Point mutations in a minibinder against a Bartonella DUF1376 protein

The target is a DUF1376 domain-containing protein from Bartonella, possibly a single domain of it: METKLSRLRFFANILLLKIAHLPPLETNVYVRLHLKMLRTGGAILNNSHVLAFESNCSVEEFKEALELLTDTGYIIVLEDGSLWDPEVAKELNSIEEDLDCFNEDLDNLTLHEDMEGKDYVK

The starting binder is a helical miniprotein of 71 residues: SPFSREVYAALKNIIDAIFDKYERILESGDVDVDESMDKLKDEVQELIDIARKDPKAFLKNAEKLKKEFLQ

Here is the predicted structure of the unmutated complex.
Amino acid sequence: METKLSRLRFFANILLLKIAHLPPLETNVYVRLHLKMLRTGGAILNNSHVLAFESNCSVEEFKEALELLTDTGYIIVLEDGSLWDPEVAKELNSIEEDLDCFNEDLDNLTLHEDMEGKDYVK
Amino acid sequence: SPFSREVYAALKNIIDAIFDKYERILESGDVDVDESMDKLKDEVQELIDIARKDPKAFLKNAEKLKKEFLQ
Repeated sequence: METKLSRLRFFANILLLKIAHLPPLETNVYVRLHLKMLRTGGAILNNSHVLAFESNCSVEEFKEALELLTDTGYIIVLEDGSLWDPEVAKELNSIEEDLDCFNEDLDNLTLHEDMEGKDYVK
Repeated sequence: SPFSREVYAALKNIIDAIFDKYERILESGDVDVDESMDKLKDEVQELIDIARKDPKAFLKNAEKLKKEFLQ
């Protein structure tokens, strides 16, 4: 549906605009954290060694970038120390709404099993 | 880095508010998405240009600018 595609394009454009003015190291780390949160569906543990490896940078570079990202509000540190991006929540909610519409369509198909004498032999 | 941490934080705060405004406009369903995205891009670029031209004045006027962009 075009409305669902429009929401996807909207979030993609927002992401591009949000990173347009970040320094290169911070851009790399932010984008990788954002995509990881979107893929896993939630906040992620701050394991600097794992996240630096995944970000293709040193642990020192990762920590430097994360400091700027958390100080500026690009990344939020939760009470348990996990890393979060509130924008991901909006994106995940949009996906959940699409799944709810799909499930309703599926339920309607199963509710229309009333037979009018058709017989499927096999 | 072209901006101080304080300038980045103020930019982030106002840009988020601009994003929330356009999200509500797009949720209304009565607008051209491409036109709205072009306006969003223009507003964000204008804000960043203001911050580049005079970062100290930007910080001093950040709340006023935020209100102006949210109209």

The target site includes a helical stretch bearing Arg9, Phe10, Asn13, Ile14, Leu17 and Lys18, followed by a loop with His21, Leu22 and Pro23. It also takes in helical Glu67, Leu68, Asp71, Thr72, Glu87 and Lys90, and loop residues Gly73 and Tyr74. Every structure and binding outcome here comes from computation, and none is measured.

Each design mutates the parent sequence, meaning the best binder so far.

The starting binder has no reliable docked position, so Lys41 in its second helix has no assignable contacts. What does K41T do?

Prediction: K41T is predicted to improve binding greatly and is carried forward. Thr41 hydrogen bonds to target Asn13 and rests against Leu17. Threonine probably suits this spot because it offers a hydroxyl to the amide and a methyl to the leucine.

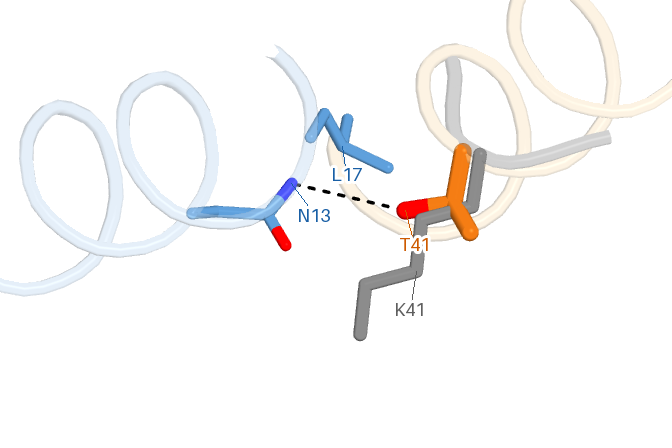
K41T is shown near target Asn13 and Leu17, with the old side chain gray, the new one orange and target residues blue. Only one of the repeated predictions is pictured each time, with dashes for its possible hydrogen bonds; some don't hold up in repeat predictions, and the text doesn't count them.

Binder Ala9, in the first helix, lies against target Thr72. How does A9N fare?

Prediction: Predicted affinity falls, so Ala9 stays. The variant cannot be placed on the target with confidence, perhaps because asparagine needs more room than the space beside Thr72 allows.

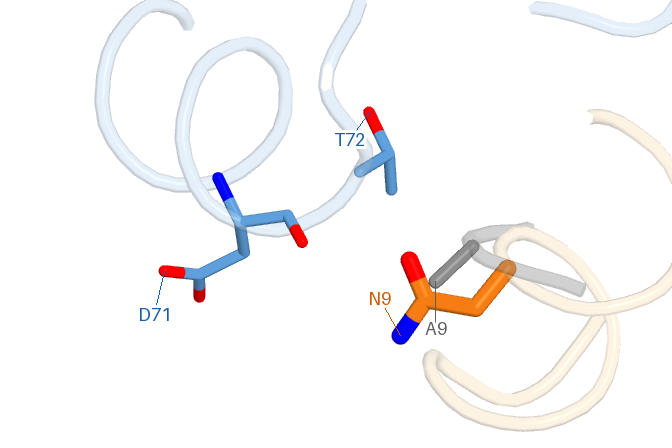
A9N is shown with target Asp71 and Thr72.

Binder Asp16, in the first helix, grazes target Lys18, while Ile48, in the second, leans on target His21. What follows from D16N/I48V?

Prediction: This design is predicted to bind more weakly and is set aside. Both positions keep their contacts, but binder Lys12 now sits near the similarly charged target Lys18. Removing a negative charge there could hurt, as could shortening residue 48, and the pair does not separate these effects.

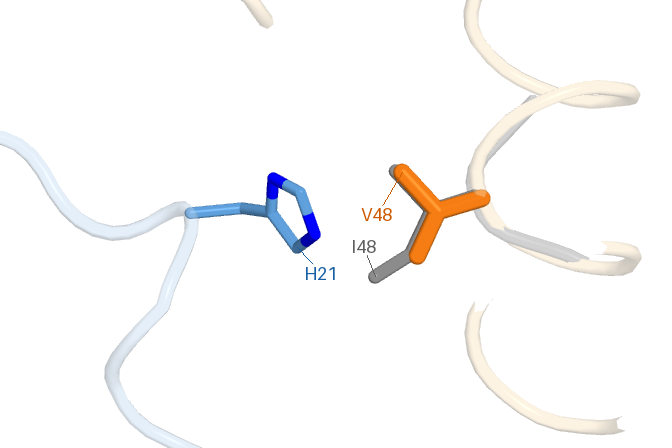
I48V is shown with target His21.

Tyr8, in the binder's first helix, hydrogen bonds to the backbone of target His21 and contacts His21, Leu22, Pro23, Leu68 and Thr72. What is the effect of Y8I?

Prediction: Y8I is predicted to boost binding and joins K41T in the parent sequence. Ile8 gives up the hydrogen bond but still touches target Leu22, Leu68 and Thr72, and binder Leu11 now reaches target His21. A compact aliphatic side chain may fit this largely nonpolar patch better than a ring.

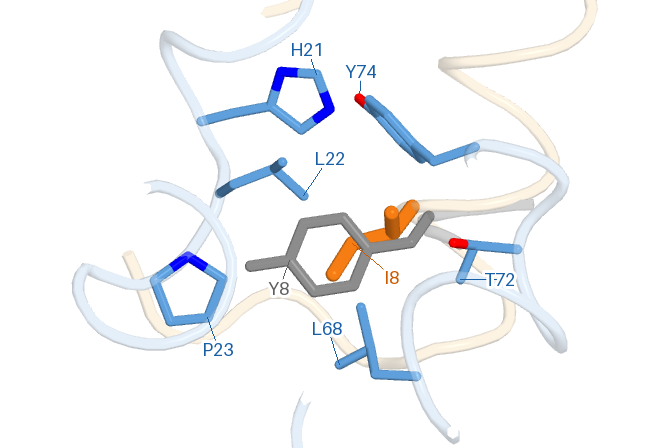
Y8I is shown among target His21, Leu22, Pro23, Leu68, Thr72 and Tyr74.

In the binder's second helix, Met37 lies across target Arg9, Phe10 and Asn13, and Leu40 meets target Phe10 and Leu17. How does M37Y/L40I compare?

Prediction: The pair is predicted to impair binding and is dropped. Ile40 keeps the same partners, but Tyr37 touches only target Asn13, which loses its hydrogen bond with binder Thr41. A rigid ring may follow this surface less well than methionine, though either mutation could be responsible.

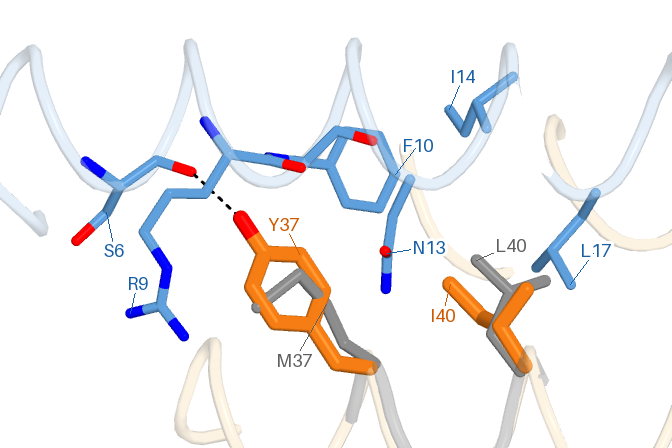
M37Y/L40I is shown with target Arg9, Phe10, Asn13 and Leu17.

Phe19, in the binder's first helix, covers target Ile14, Leu17 and Lys18. What happens with F19A?

Prediction: Predicted affinity falls sharply, and Phe19 is retained. No dependable binding arrangement emerges, which suggests that this particular parent relies on the ring's nonpolar contacts to stay seated.

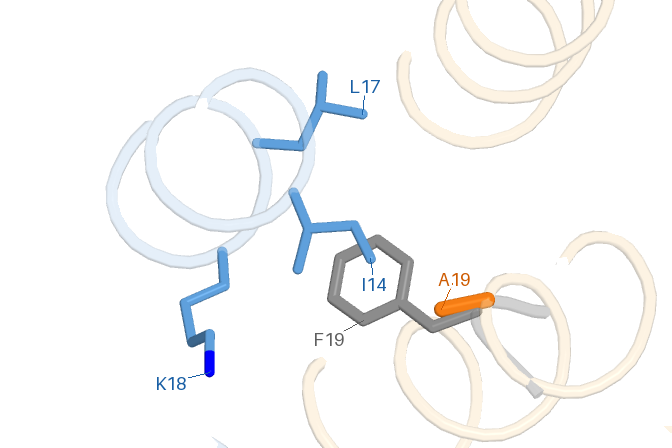
F19A is overlaid on the parent's pose beside target Ile14, Leu17 and Lys18.

Binder Glu23, in the first helix, touches target Phe10 and forms a salt bridge with Lys90, but lies near the target's acidic Glu87. Binder Ile48 now only brushes target His21. What does E23R/I48Q do?

Prediction: The design is predicted to bind more tightly, and both mutations enter the parent sequence. Arg23 forms a salt bridge with target Glu87 and contacts Phe10 and Lys90, despite sharing the lysine's charge. Gln48 hydrogen bonds to target His21 and the Leu17 backbone. Better polar pairing at either position, or both, could explain the gain.

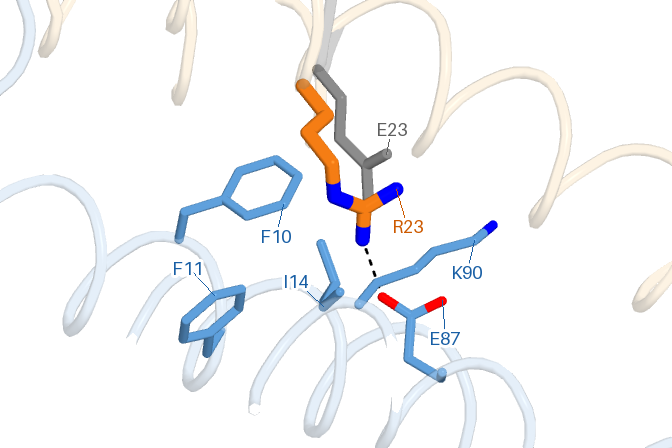
E23R is shown with target Phe10, Phe11, Ile14, Glu87 and Lys90.

Binder Leu26, in the first helix, touches target Phe10, whereas Asp30, in a binder loop, has no lasting partner. What comes of L26W/D30W?

Prediction: These mutations are predicted to diminish binding, and neither is kept. Trp26 reaches target Arg7 as well as Phe10, while Trp30 finds no stable contact. Binder Glu27 also comes near target Glu97, so repulsion may contribute, but the contacts leave the cause uncertain.

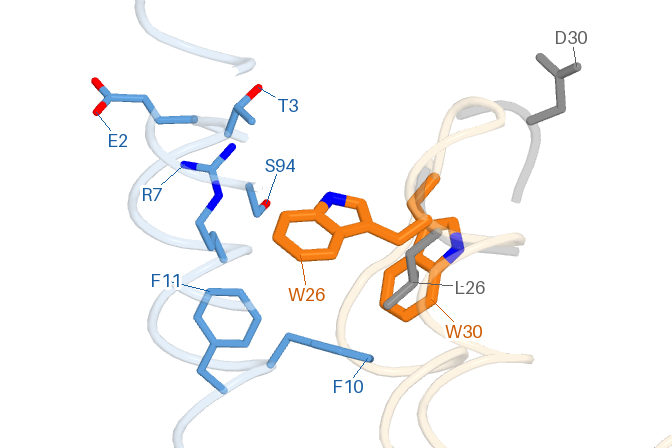
L26W/D30W is shown with target Glu2, Thr3, Arg7, Phe10, Phe11 and Ser94.

With E23R/I48Q in the parent sequence, binder Phe19 still rests on target Ile14, Leu17 and Lys18. What does F19A do in this background?

Prediction: Predicted affinity is about unchanged, and the parent stays as it is. Ala19 touches only target Ile14, while binder Asp16 gains a salt bridge with target Lys18 and binder Tyr22 meets target Phe10. The polar contacts added by E23R/I48Q may now hold the binder in place without the ring.

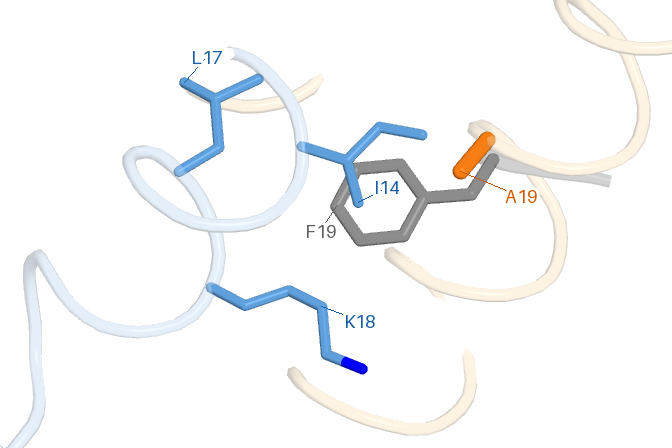
F19A is shown with target Ile14, Leu17 and Lys18.

Binder Lys12, in the first helix, lies along target Gly73 and Tyr74 and hydrogen bonds to the Gly73 backbone. Binder Arg23 pairs with target Glu87 and touches Phe10 and Lys90. How does K12H/R23V fare?

Prediction: It is predicted to bind more weakly and is discarded. His12 keeps both neighbors without the hydrogen bond, and Val23 loses the salt bridge and scarcely reaches target Phe10. Either missing polar interaction might account for the decline.

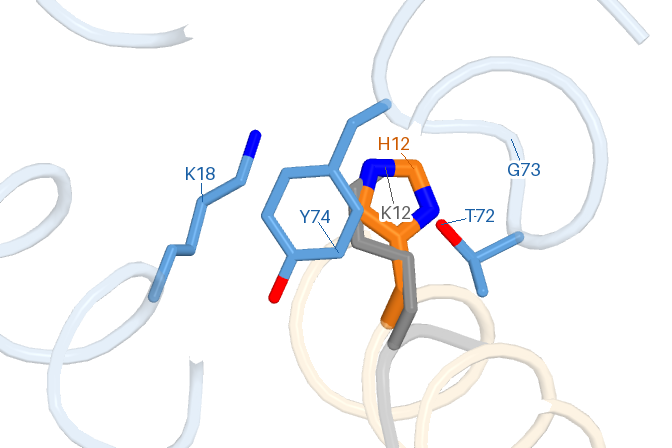
K12H is shown with target Lys18, Thr72, Gly73 and Tyr74.

Val44, in the binder's second helix, sits against target Leu17. What is the effect of V44F?

Prediction: V44F is predicted to impair binding severely, so valine remains. Phe44 touches target Leu17, Ala20 and His21, but hydrogen bonds disappear between binder Thr41 and target Asn13 and between binder Gln48 and the target Leu17 backbone. The larger ring probably wedges its neighbors away from their partners.

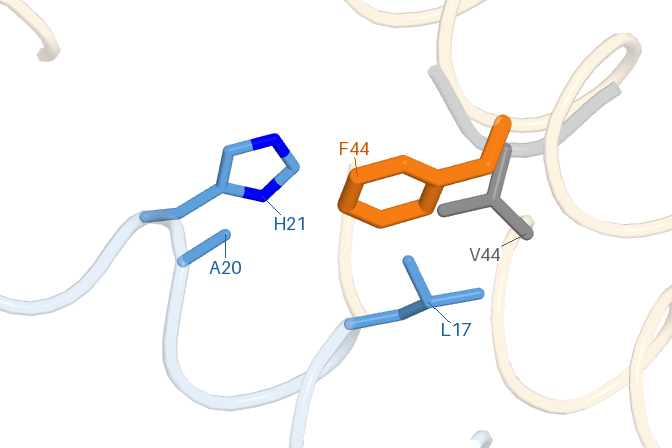
V44F is shown with target Leu17, Ala20 and His21.

F19Y adds a hydroxyl to the binder ring that contacts target Ile14, Leu17 and Lys18. What follows?

Prediction: Predicted affinity falls, and the mutation is not adopted. Tyr19 contacts target Phe11, Ile14 and Glu87, and binder Arg23 loses its hold on target Phe10 and Glu87. The hydroxyl may draw the ring toward the glutamate, displacing the arginine.

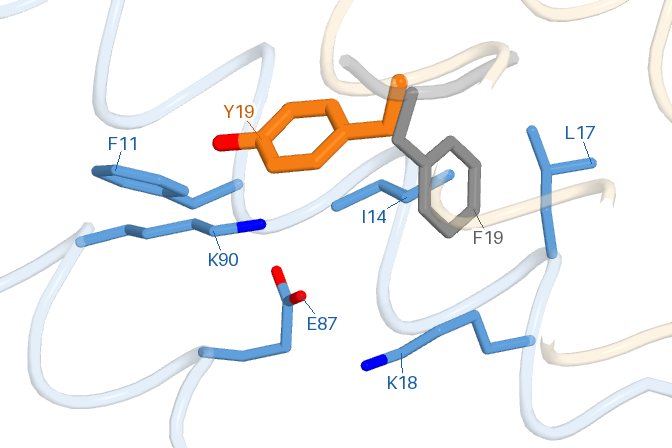
F19Y is shown with target Phe11, Ile14, Leu17, Lys18, Glu87 and Lys90.

Arg5, in the binder's first helix, forms salt bridges with target Glu67 and Asp71 and touches Leu68. How does R5K compare?

Prediction: R5K is predicted to leave binding much the same, and Arg5 stays. Lys5 loses target Glu67 but keeps Leu68 and the Asp71 salt bridge, suggesting that either positive side chain serves this acidic patch.

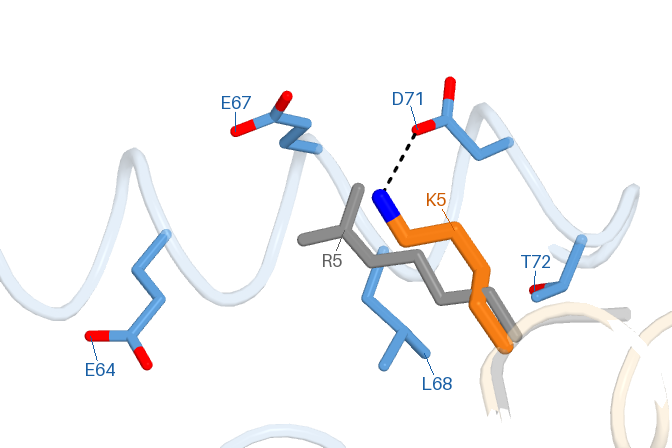
R5K is shown with target Glu64, Glu67, Leu68, Asp71 and Thr72.

F19M puts a flexible nonpolar chain where the binder's ring meets target Ile14, Leu17 and Lys18. What is the result?

Prediction: The mutation is predicted to diminish binding and is left out. Met19 keeps target Ile14 and Lys18 but loses Leu17. Alanine loses that contact too without a predicted cost in this parent, so the contacts do not explain the difference.

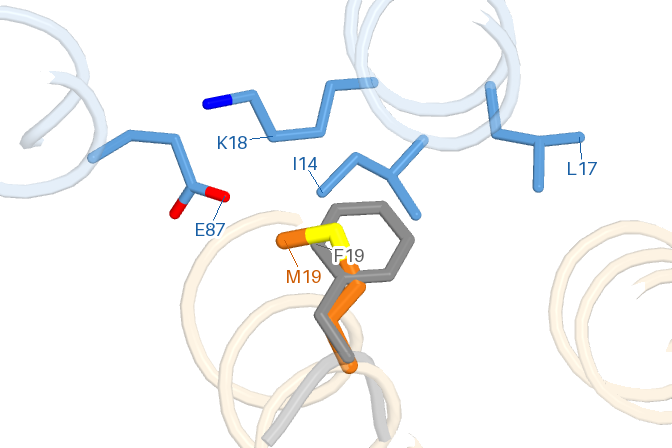
F19M is shown with target Ile14, Leu17, Lys18 and Glu87.

The binder's own Asn13, in its first helix, makes no persistent contact with the target. What does N13A do?

Prediction: Predicted affinity holds roughly steady, and the parent is retained. Ala13 is also without a regular partner, which probably explains the tolerance.

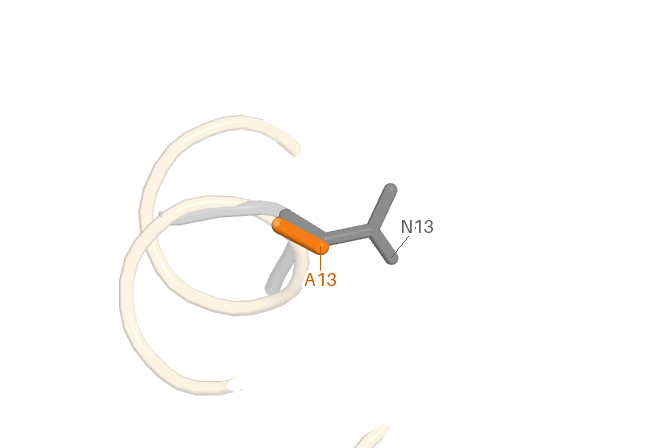
N13A is shown on the binder, with no target residue near enough to draw.

Binder Lys12 touches target Gly73 and Tyr74 and donates a hydrogen bond to the Gly73 backbone. What happens with K12Q?

Prediction: This design is predicted to bind more weakly, so lysine stays. Gln12 touches only target Tyr74. Like histidine, it misses the backbone hydrogen bond, suggesting that lysine's reach and charged tip matter here.

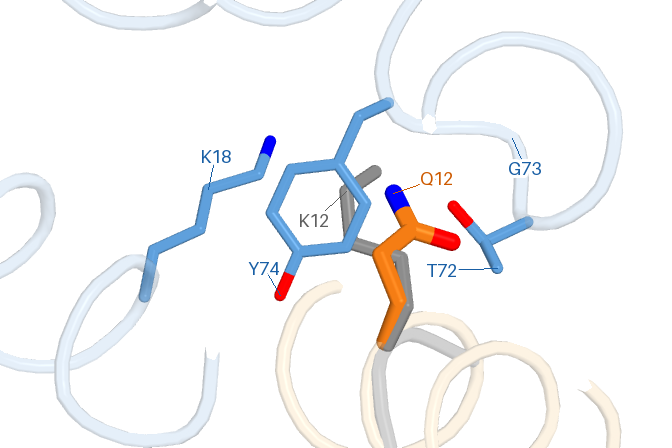
K12Q is shown with target Lys18, Thr72, Gly73 and Tyr74.

Leu11, in the binder's first helix, rests against target His21. How does L11F fare?

Prediction: Predicted affinity falls steeply, and Leu11 is kept. Phe11 still touches His21, but binder Thr41 and Gln48 lose their hydrogen bonds to target Asn13 and the Leu17 backbone, respectively. As with V44F, extra bulk near target His21 may shift the binder's second helix.

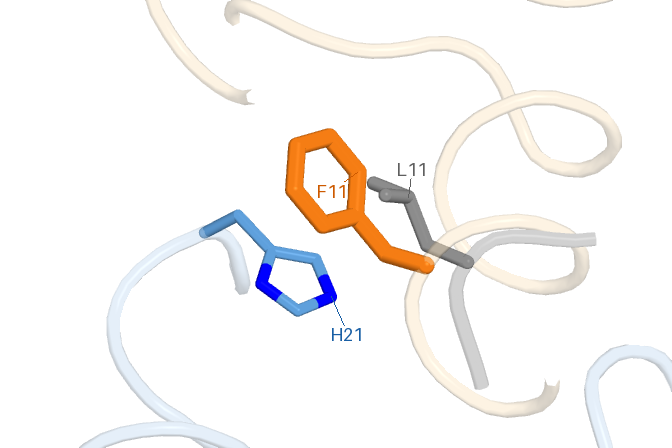
L11F is shown with target His21.

F19K places a positive charge where binder Phe19 lies on target Ile14, Leu17 and Lys18. What is its effect?

Prediction: F19K is predicted to impair binding and is not carried forward. Lys19 touches target Phe10 and Ile14 and forms a salt bridge with Glu87, but approaches the target's positive Lys90. Repulsion and the cost of removing water from a charged group may outweigh the new pairing.

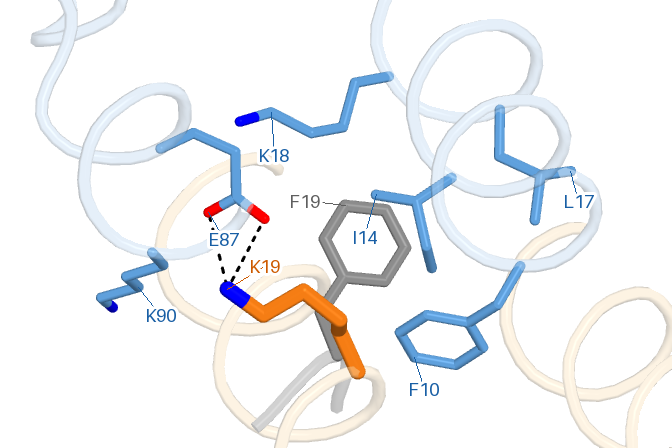
F19K is shown with target Phe10, Ile14, Leu17, Lys18, Glu87 and Lys90.

The best design overall carries Y8I/E23R/K41T/I48Q and is predicted to bind far more tightly than the start, with a confidently modelled interface: SPFSREVIAALKNIIDAIFDKYRRILESGDVDVDESMDKLTDEVQELQDIARKDPKAFLKNAEKLKKEFLQ

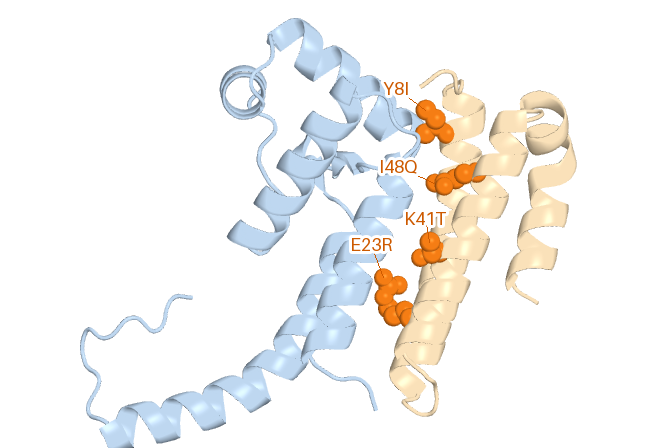
The final complex is shown with the target pale blue, the binder pale orange and the side chains that differ from the start as orange spheres.

Against this target, the predictions favor moderately sized nonpolar side chains flanked by well-placed polar ones. The clearest single-mutation support is for threonine at binder position 41, hydrogen bonding to target Asn13; isoleucine at 8, against target Leu22 and Thr72; and lysine at 12, reaching the target Gly73 backbone. Binder Arg23, facing target Glu87, and Gln48, facing target Leu17 and His21, are favored as a pair. Arginine or lysine serves at position 5 beside target Asp71, and binder Met37 and Leu40 together suit the surface around target Phe10. Phenylalanine is the safest choice at 19, with alanine matching it only once E23R/I48Q is present.

The predictions most consistently disfavor aromatic bulk near target His21, where phenylalanine at binder position 11 or 44 costs hydrogen bonds along the second helix. They also argue against asparagine at 9, against tyrosine, methionine or lysine at 19, and against paired tryptophans at 26 and 30. A larger side chain can touch more of this target and still lower predicted affinity, so each addition is best judged alongside the contacts it displaces.